# Reading an antibody interface on a RidA family protein

The starting design is an antibody Fv that sits across two loops and a helix of its target, a RidA family protein from Burkholderiales.

Target sequence: MTESSKQPSTGGHYSLWRRAGGLIFVAGQVPRDPERNIIGDTIEEQTTAVLNNLRLVLEDAGTDFSRLVRVQVYLSDIGEFQRFNTVYAQVIGTAAPVRTTIGCALNGVRIEIDAVAEPGDAPIRPAVNS

Starting design: VH: QVQLQQSGGGLVQPGGSMKIFCAASGFTETLLLMDWVRQSPEKGLEWVAEILSEKFGGETYYAESVKGRFTITRDDSKSRMSLQMNSLRAEDTGIYYCSGKDNYGRYWGQGTTVTVSS VL: DIQLTQTPLSLPVSLGDQASISCRSSQSSKYDEYYAKAHWYLQKPGQSPKLLIYKTSDRASGVPDRFSGSGSGTDFTLKISSVEAEDLGVYFCSQYARSLTFGGGTKLEIK

Predicted complex (target, then binder):
């Protein structure tokens, strides 16, 4: 697998995702298309867009939401937490990664999310001495 | 109305250097990104380099064919972008267009010819 | 790394003919396929490229209704319902995925 793809962002010297130590690390996803146009006006619309971009990157890395381990959420206005969280819960489904959510300055968007996941097709080894 | 106005260009010998310029006017906000695209009969339209606005970190990207030889820069306070071209080769000959993007569209300069010949 | 292949390379027409130009991208990720848009430019001799269609189907300001674009994923089409003399020139498709990429061009010319 290659980690050097710039998908879905067109950013600088970093990978969209990278496999290391048995985990997949995903770069921060924003509610932008490949041409940097903002997708959606509201926190609800932008949360949907960011999570869709995250899903697409996970699929390219051979994994999915059910394998998420950690999610970090950055909001441009922490006062929008509850509105963000409602959409997040609907989209993420039954996945239960650990999560941190903070408010911070963002470049023209309301939300950014990075994540860590397990590989989707890694074999599960049975416990030997359980 | 919005306009990208190019300047510079001309004849240069192989191994030489040249700088070309692109000035933006009539825009209400800083362009999110700006590009150089060149055109030749052999390769058609070929992307050369891109630079993001200072708001997005001013990051630069280059086509593999020019990496290490060309340097793109911009000065958002003067609404200006430039391309420094070093170690020029015959295959760098072409019409160079600047292009810029805002949230509403993509705009093109008029083109400037760079000829690398002995 | 995405290559755009335009067909045909040359399209001879009579004025008033319908014209159709194809653009196909070589490979894309699921992200690229989901968001894929083609932009179309017309370049007349001695001029810079002029935007005709953006986001696959949206006409740029001042572009006549005879121009239409369609497509998704890896396959995109520009159509001209009735070619006029001012439409002659070279048409380029373009995508922005990892970088700004162009097709090789299609010359629309009189038979």
């Amino acid at each position: 697998m290659t980690e050097s793809s710039k998908q879905p962002s067109t950013g600088g010297h970093y990978s969209l995702w990278r496999r290391a130590g048995g985990l997949i690390f995903v770069a921060g996803q924003v509610p932008r298309d490949p041409e940097r146009n903002i997708i959606g006006d509201t926190i609800e619309e932008q949360t949907t867009a960011v999570l869709n971009n995250l899903r697409l990157v996970l699929e390219d890395a051979g994994t999915d939401f059910s394998r998420l381990v950690r999610v970090q959420v950055y909001l441009s206005d922490i006062g929008e937490f509850q509105r963000f969280n409602t959409v997040y819960a609907q989209v993420i489904g039954t996945a239960a990664p650990v999560r941190t959510t903070i408010g911070c300055a963002l470049n023209g968007v309301r939300i950014e999310i990075d994540a860590v996941a397990e590989p989707g097709d890694a074999p599960i080894r049975p416990a030997v001495n359980s | 109305q919005v306009q990208l106005q190019q300047s510079g260009g001309g004849l240069v010998q192989p191994g030489g250097s040249m700088k070309i310029f692109c000035a933006a006017s009539g825009f209400t906000e800083t362009l999110l990104l700006m590009d150089w695209v060149r055109q030749s009969p052999e390769k058609g339209l070929e992307w050369v380099a891109e630079i993001l606005s200072e708001k997005f970190g001013g990051e630069t990207y280059y086509a593999e064919s020019v990496k290490g030889r060309f340097t793109i820069t911009r000065d958002d306070s003067k609404s200006r972008m430039s391309l420094q071209m070093n170690s020029l080769r015959a295959e760098d000959t072409g019409i160079y267009y600047c292009s810029g993007k805002d949230n509403y569209g993509r705009y093109w300069g008029q083109g400037t010819t760079v000829t690398v010949s002995s | 790394d995405i290559q755009l292949t335009q067909t045909p390379l040359s399209l001879p027409v009579s004025l008033g003919d319908q014209a159709s130009i194809s653009c196909r991208s070589s490979q894309s990720s699921k992200y690229d396929e989901y968001y894929a848009k083609a932009h179309w430019y017309l370049q007349k001799p001695g001029q810079s490229p002029k935007l005709l269609i953006y986001k696959t189907s949206d006409r740029a300001s001042g572009v006549p209704d005879r121009f239409s674009g369609s497509g998704s994923g890896t396959d995109f089409t520009l159509k001209i319902s009735s070619v006029e003399a001012e439409d002659l020139g070279v048409y380029f498709c373009s995508q922005y995925a990892r970088s700004l990429t162009f097709g090789g061009g299609t010359k629309l010319e009189i038979k």

Residues marked HC or LC belong to the antibody's heavy or light chain, and unmarked ones to the target. Numbering runs sequentially along each chain, without an antibody scheme. All structures and binding outcomes here are computed, and none has been tested experimentally.

In CDR-L1, LC K30, LC Y31, LC Y34 and LC Y35 lie along the target's N52–D60 helix, with LC Y31 and LC Y35 also reaching the R32–I39 loop. LC H39, LC Y96 and HC K101 surround E35 in that loop, while CDR-H2 meets R32, R36 and N107. Each step mutates the working design, the best so far, and is compared with it.

## The light chain around P34 and E35

The first step, LC Y96R, has a strongly negative predicted effect. The tyrosine, in CDR-L3, rests against P34 and E35, but with arginine no reliable pose emerges. Pairing with E35 looks plausible on paper, yet a long, charged side chain apparently fits poorly here.

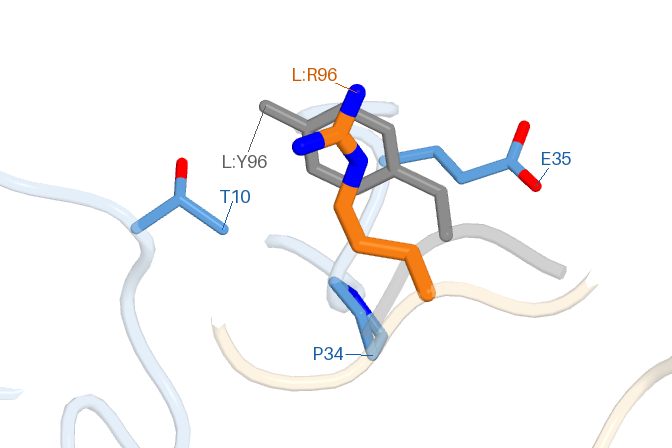
LC Y96R overlaid on the earlier pose near T10, P34 and E35, with the old side chain gray, the new one orange and target residues blue. In every panel, a dashed line is a polar contact in that particular model; the text follows the consensus of the predictions, so the two can differ.

With LC D32Q + LC Y35K, computed binding drops sharply. LC D32 has no lasting contact, whereas LC Y35 packs against D33, P34, I39 and N53 and hydrogen-bonds to N53. The variant cannot be placed with confidence. Losing the ring is the likelier cause, though the pair cannot be separated.

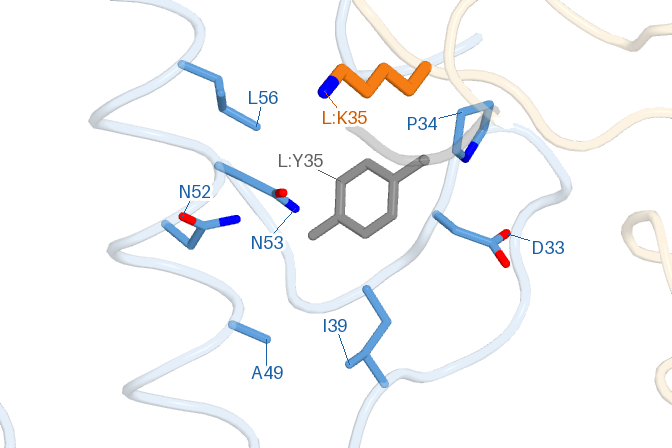
LC Y35K overlaid on the earlier pose, among D33, P34, I39 and N53.

HC L33Y + LC Y31W is predicted to bind more weakly. HC L33, in CDR-H1, only grazes R36, while LC Y31 lies against P34 and L56 and hydrogen-bonds to the R32 backbone. No dependable pose results. Both replacements are bulkier, so either could crowd the interface.

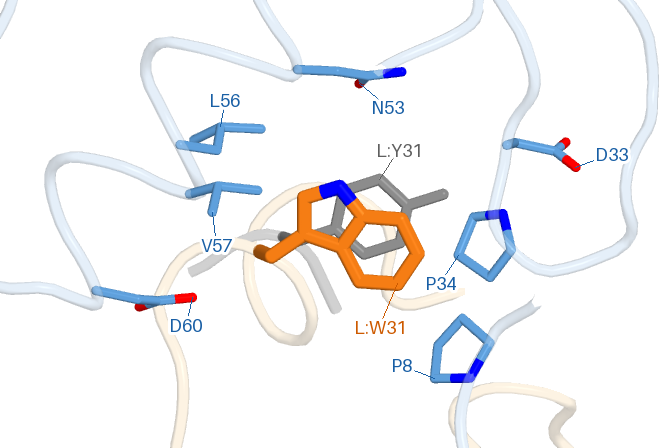
LC Y31W near P34, N53 and L56.

LC Y96I leaves computed binding about level, so the tyrosine stays. Isoleucine keeps the E35 contact but gives up P34, and the pose shifts, parting LC Y34 from N52. An aromatic ring seems optional here.

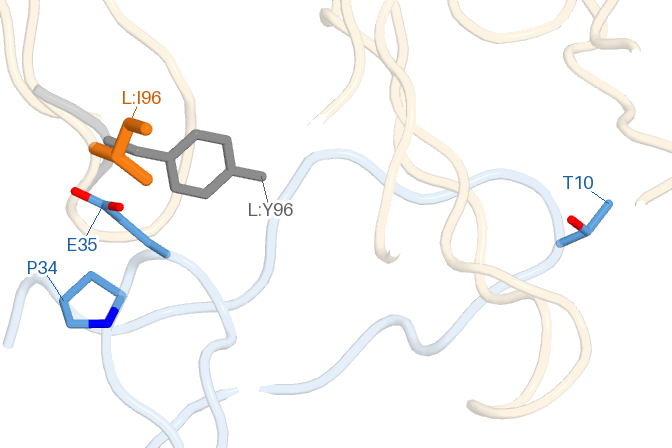
LC Y96I beside T10, P34 and E35.

LC D32V has a strongly positive predicted effect and enters the working design. The aspartate had no stable partner, and valine merely brushes P34, so contacts do not explain a change this large. Removing a negative charge near acidic D33 and E35 may help, or valine may favor a better shape for CDR-L1.

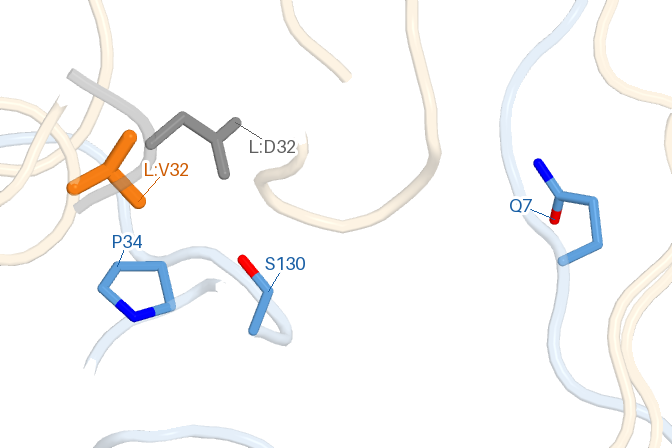
LC D32V with Q7, P34 and S130.

## The flanking loops and the helix face

With HC F56Y + LC R98F, computed binding goes up, and both mutations are carried forward. HC F56, in CDR-H2, simply packed against R32 and N107. Tyrosine, with its added hydroxyl, still leans on N107 and hydrogen-bonds to R32 and the N107 backbone.

In CDR-L3, LC R98 hardly reached K6, whereas phenylalanine lies against Q7 and P8, a natural partner for a flat ring. LC H39 loses its packing against E35. Either mutation, or both, could account for the gain.

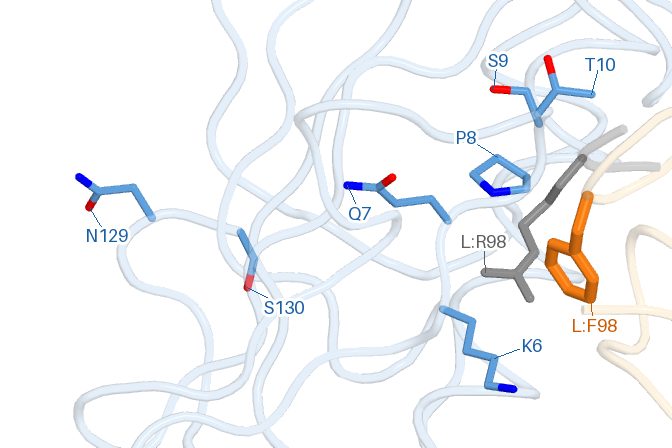
LC R98F alongside K6, Q7 and P8.

LC Y34V is predicted to bind much more weakly. Valine still touches L56, but the pose moves: LC Y31 gains contacts with V57 and D60 and loses its packing and backbone hydrogen bond at D33. The larger tyrosine may hold CDR-L1 in register on the helix.

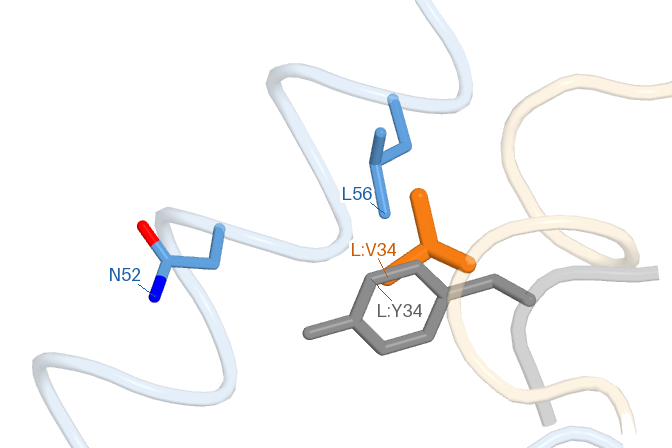
LC Y34V next to N52 and L56.

The predicted effect of HC K55Q + LC S29H is strongly negative. Glutamine keeps the lysine's backbone hydrogen bond to N107 and adds packing there. Histidine packs on L16 and hydrogen-bonds to D60, which serine scarcely reached. LC H39 regains packing on E35, while LC K30 loses it on D60. These contacts do not explain the drop or show which mutation causes it.

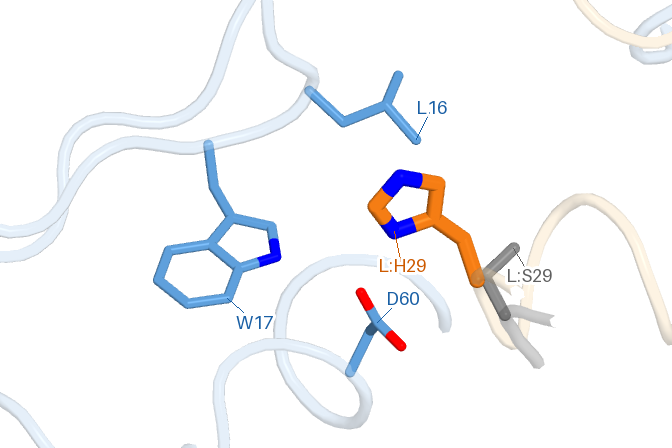
LC S29H near L16, W17 and D60.

## Between the central loop and the helix

LC Y31E sends computed binding far down. In the working design this tyrosine hydrogen-bonds to the backbone of R32 and D33 and packs against D33, P34, N53 and L56. With glutamate, no convincing pose is found, probably because it removes the ring and brings negative charge close to D33 and a nonpolar surface.

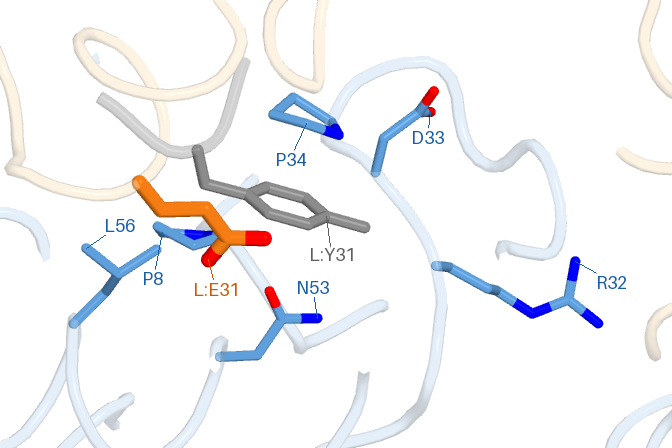
LC Y31E among R32, D33, P34, N53 and L56.

For LC Y96L the predicted effect is roughly neutral, and it is not kept. Leucine touches E35 as tyrosine does. The pose shifts, with HC Y56 packing on I38 and G108 instead of N107, and HC N103 losing its hydrogen bond to R32. As with isoleucine, an uncharged substitute seems tolerable.

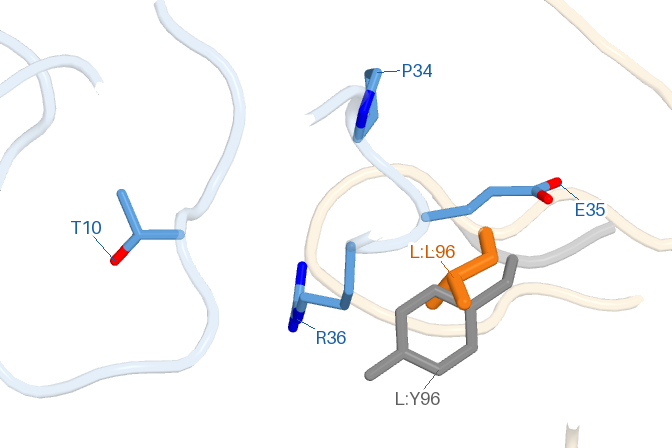
LC Y96L near P34, E35 and R36.

LC Y35I is predicted to bind far more weakly. The tyrosine now hydrogen-bonds to N52 and N53 besides packing on D33, P34, I39 and N53, but isoleucine retains only P34. The pose changes, and both LC Y31 and HC N103 lose hydrogen bonds to R32. Hydrophobicity alone appears insufficient to span loop and helix.

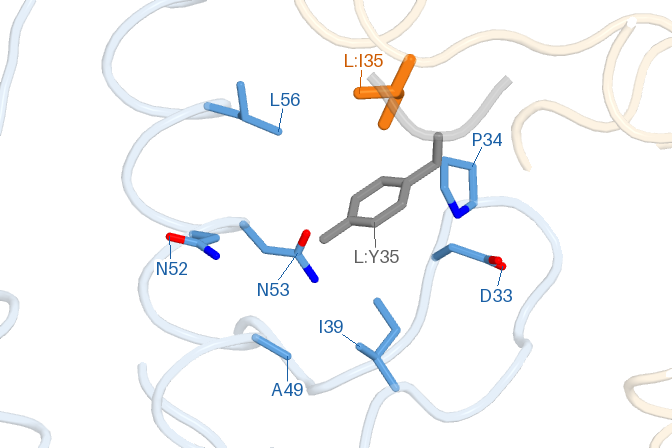
LC Y35I with P34, I39, N52 and N53.

LC Y96N + LC F98Y makes little difference to computed binding, so neither is adopted. Asparagine preserves the E35 contact. The new tyrosine keeps P8, lets go of Q7, and hydrogen-bonds through its backbone to S9 and to the P34 backbone. Extra hydrogen bonds need not pay, perhaps because they replace bonds to water.

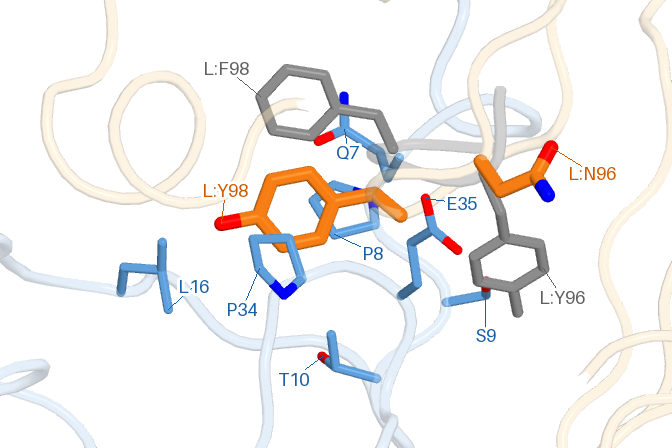
LC Y96N + LC F98Y near Q7, P8, S9, P34 and E35.

With LC Y35T, computed binding falls steeply. Of the tyrosine's partners, threonine keeps only P34, and in the shifted pose HC N103 leaves R32 and I38. Its hydroxyl presumably sits on too short a side chain to reach N52 and N53. Taken with isoleucine, this suggests that reach matters.

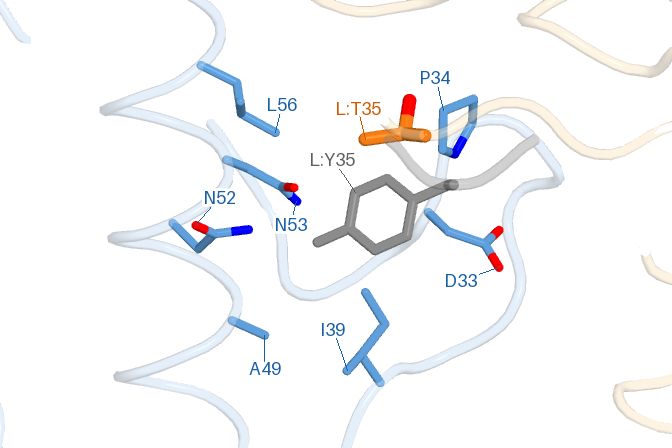
LC Y35T with P34, I39, N52 and N53.

LC Y31F + LC Y34W has a negative predicted effect. Phenylalanine keeps P34, N53 and L56, adds V57 and bonds through its backbone to D60, but lacks the tyrosine's hydrogen bonds to the R32 and D33 backbone. Tryptophan stays on L56. The pose moves, and LC Y35 loses its bond to N52. The missing hydroxyl, the larger ring or both may be responsible.

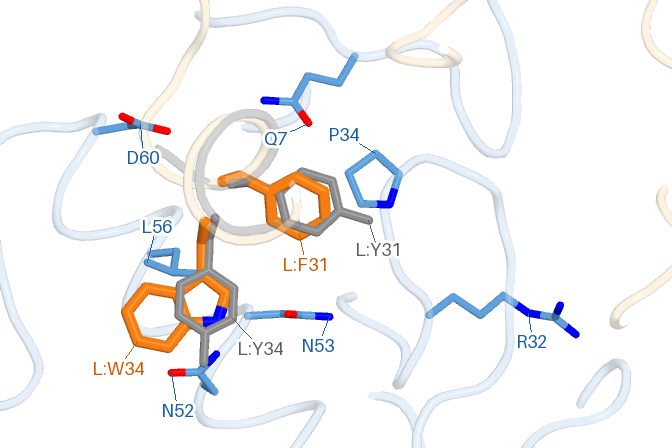
LC Y31F + LC Y34W near R32, P34, N53, L56 and D60.

## The heavy-chain loops and the rim

HC K55S + LC F98R lowers computed binding. Serine preserves the backbone hydrogen bond to N107. Restoring arginine sacrifices the packing on Q7 and P8 for a glancing contact with Y14, and the pose shifts. This fits a useful role for the ring, though losing the lysine may also contribute.

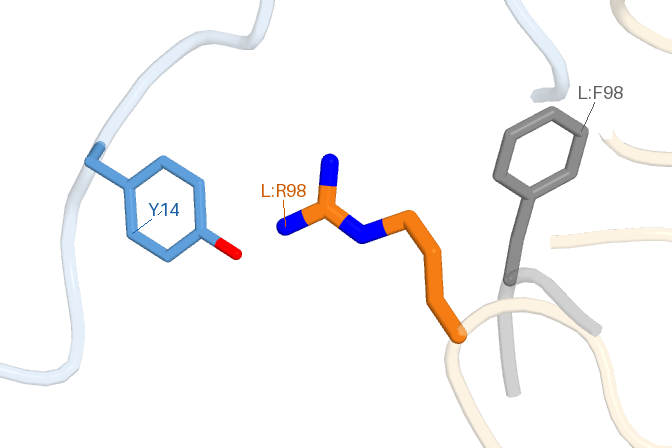
LC F98R near Y14, with the old binder overlaid on the new pose.

HC D102N is predicted to bind about as tightly as the working design and is set aside. The aspartate, in CDR-H3, only skims N37, and asparagine has no persistent contact. LC S29 gains a hydrogen bond to D60, while HC N103 loses R32 and I38. Removing this charge brings no evident benefit.

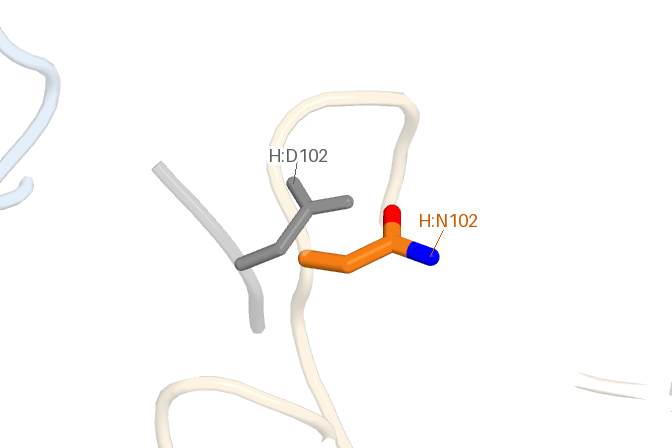
HC D102N, with no target residue close enough to draw.

With HC L32R, computed binding holds roughly steady, and the leucine is retained. This CDR-H1 position trades packing on R36 for a hydrogen bond to N37. As the pose adjusts, HC E59 bonds to N107, while HC Y56 stops packing there and HC K101 stops packing on E35. Gains and losses seem to cancel.

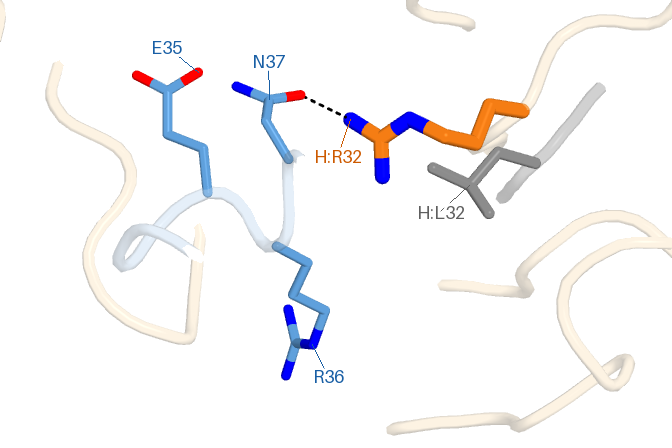
HC L32R near E35, R36 and N37, with the old binder overlaid on the new pose.

## What the target wants from a binder

The best design overall carries LC D32V + HC F56Y + LC R98F. It is predicted to bind much more tightly than the start, with moderate confidence in the modelled interface.

Final design: VH: QVQLQQSGGGLVQPGGSMKIFCAASGFTETLLLMDWVRQSPEKGLEWVAEILSEKYGGETYYAESVKGRFTITRDDSKSRMSLQMNSLRAEDTGIYYCSGKDNYGRYWGQGTTVTVSS VL: DIQLTQTPLSLPVSLGDQASISCRSSQSSKYVEYYAKAHWYLQKPGQSPKLLIYKTSDRASGVPDRFSGSGSGTDFTLKISSVEAEDLGVYFCSQYAFSLTFGGGTKLEIK

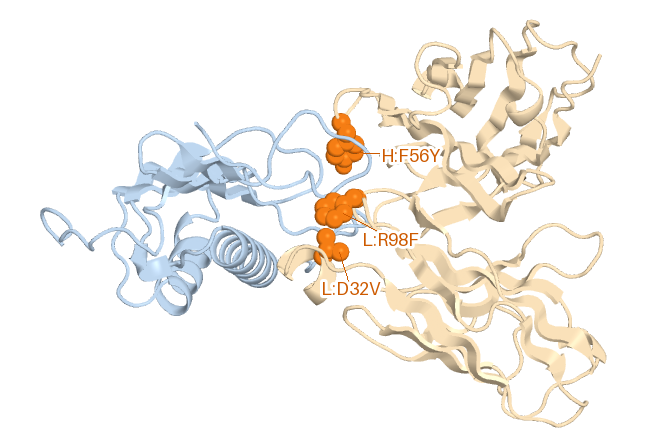
The whole final complex, with the target pale blue, the binder pale orange and side chains that differ from the start as orange spheres.

The predictions favor a cluster of tyrosines in CDR-L1. LC Y31 and LC Y35 bridge the P34 loop and the helix, combining ring packing with hydrogen bonds, while LC Y34 covers L56. Next to them, valine is strongly preferred to aspartate at LC 32. On the flanks, HC Y56 against R32 and N107 and LC F98 against Q7 and P8 are favored as a pair.

LC H39 and HC K101 supply polar partners for E35 and N37, though neither was varied. There appears to be latitude at HC 32, at HC 102 and, for uncharged residues, at LC 96. The predictions argue against shrinking the CDR-L1 tyrosines, placing glutamate at LC 31 or arginine at LC 96, and treating a new contact as sufficient evidence of tighter binding.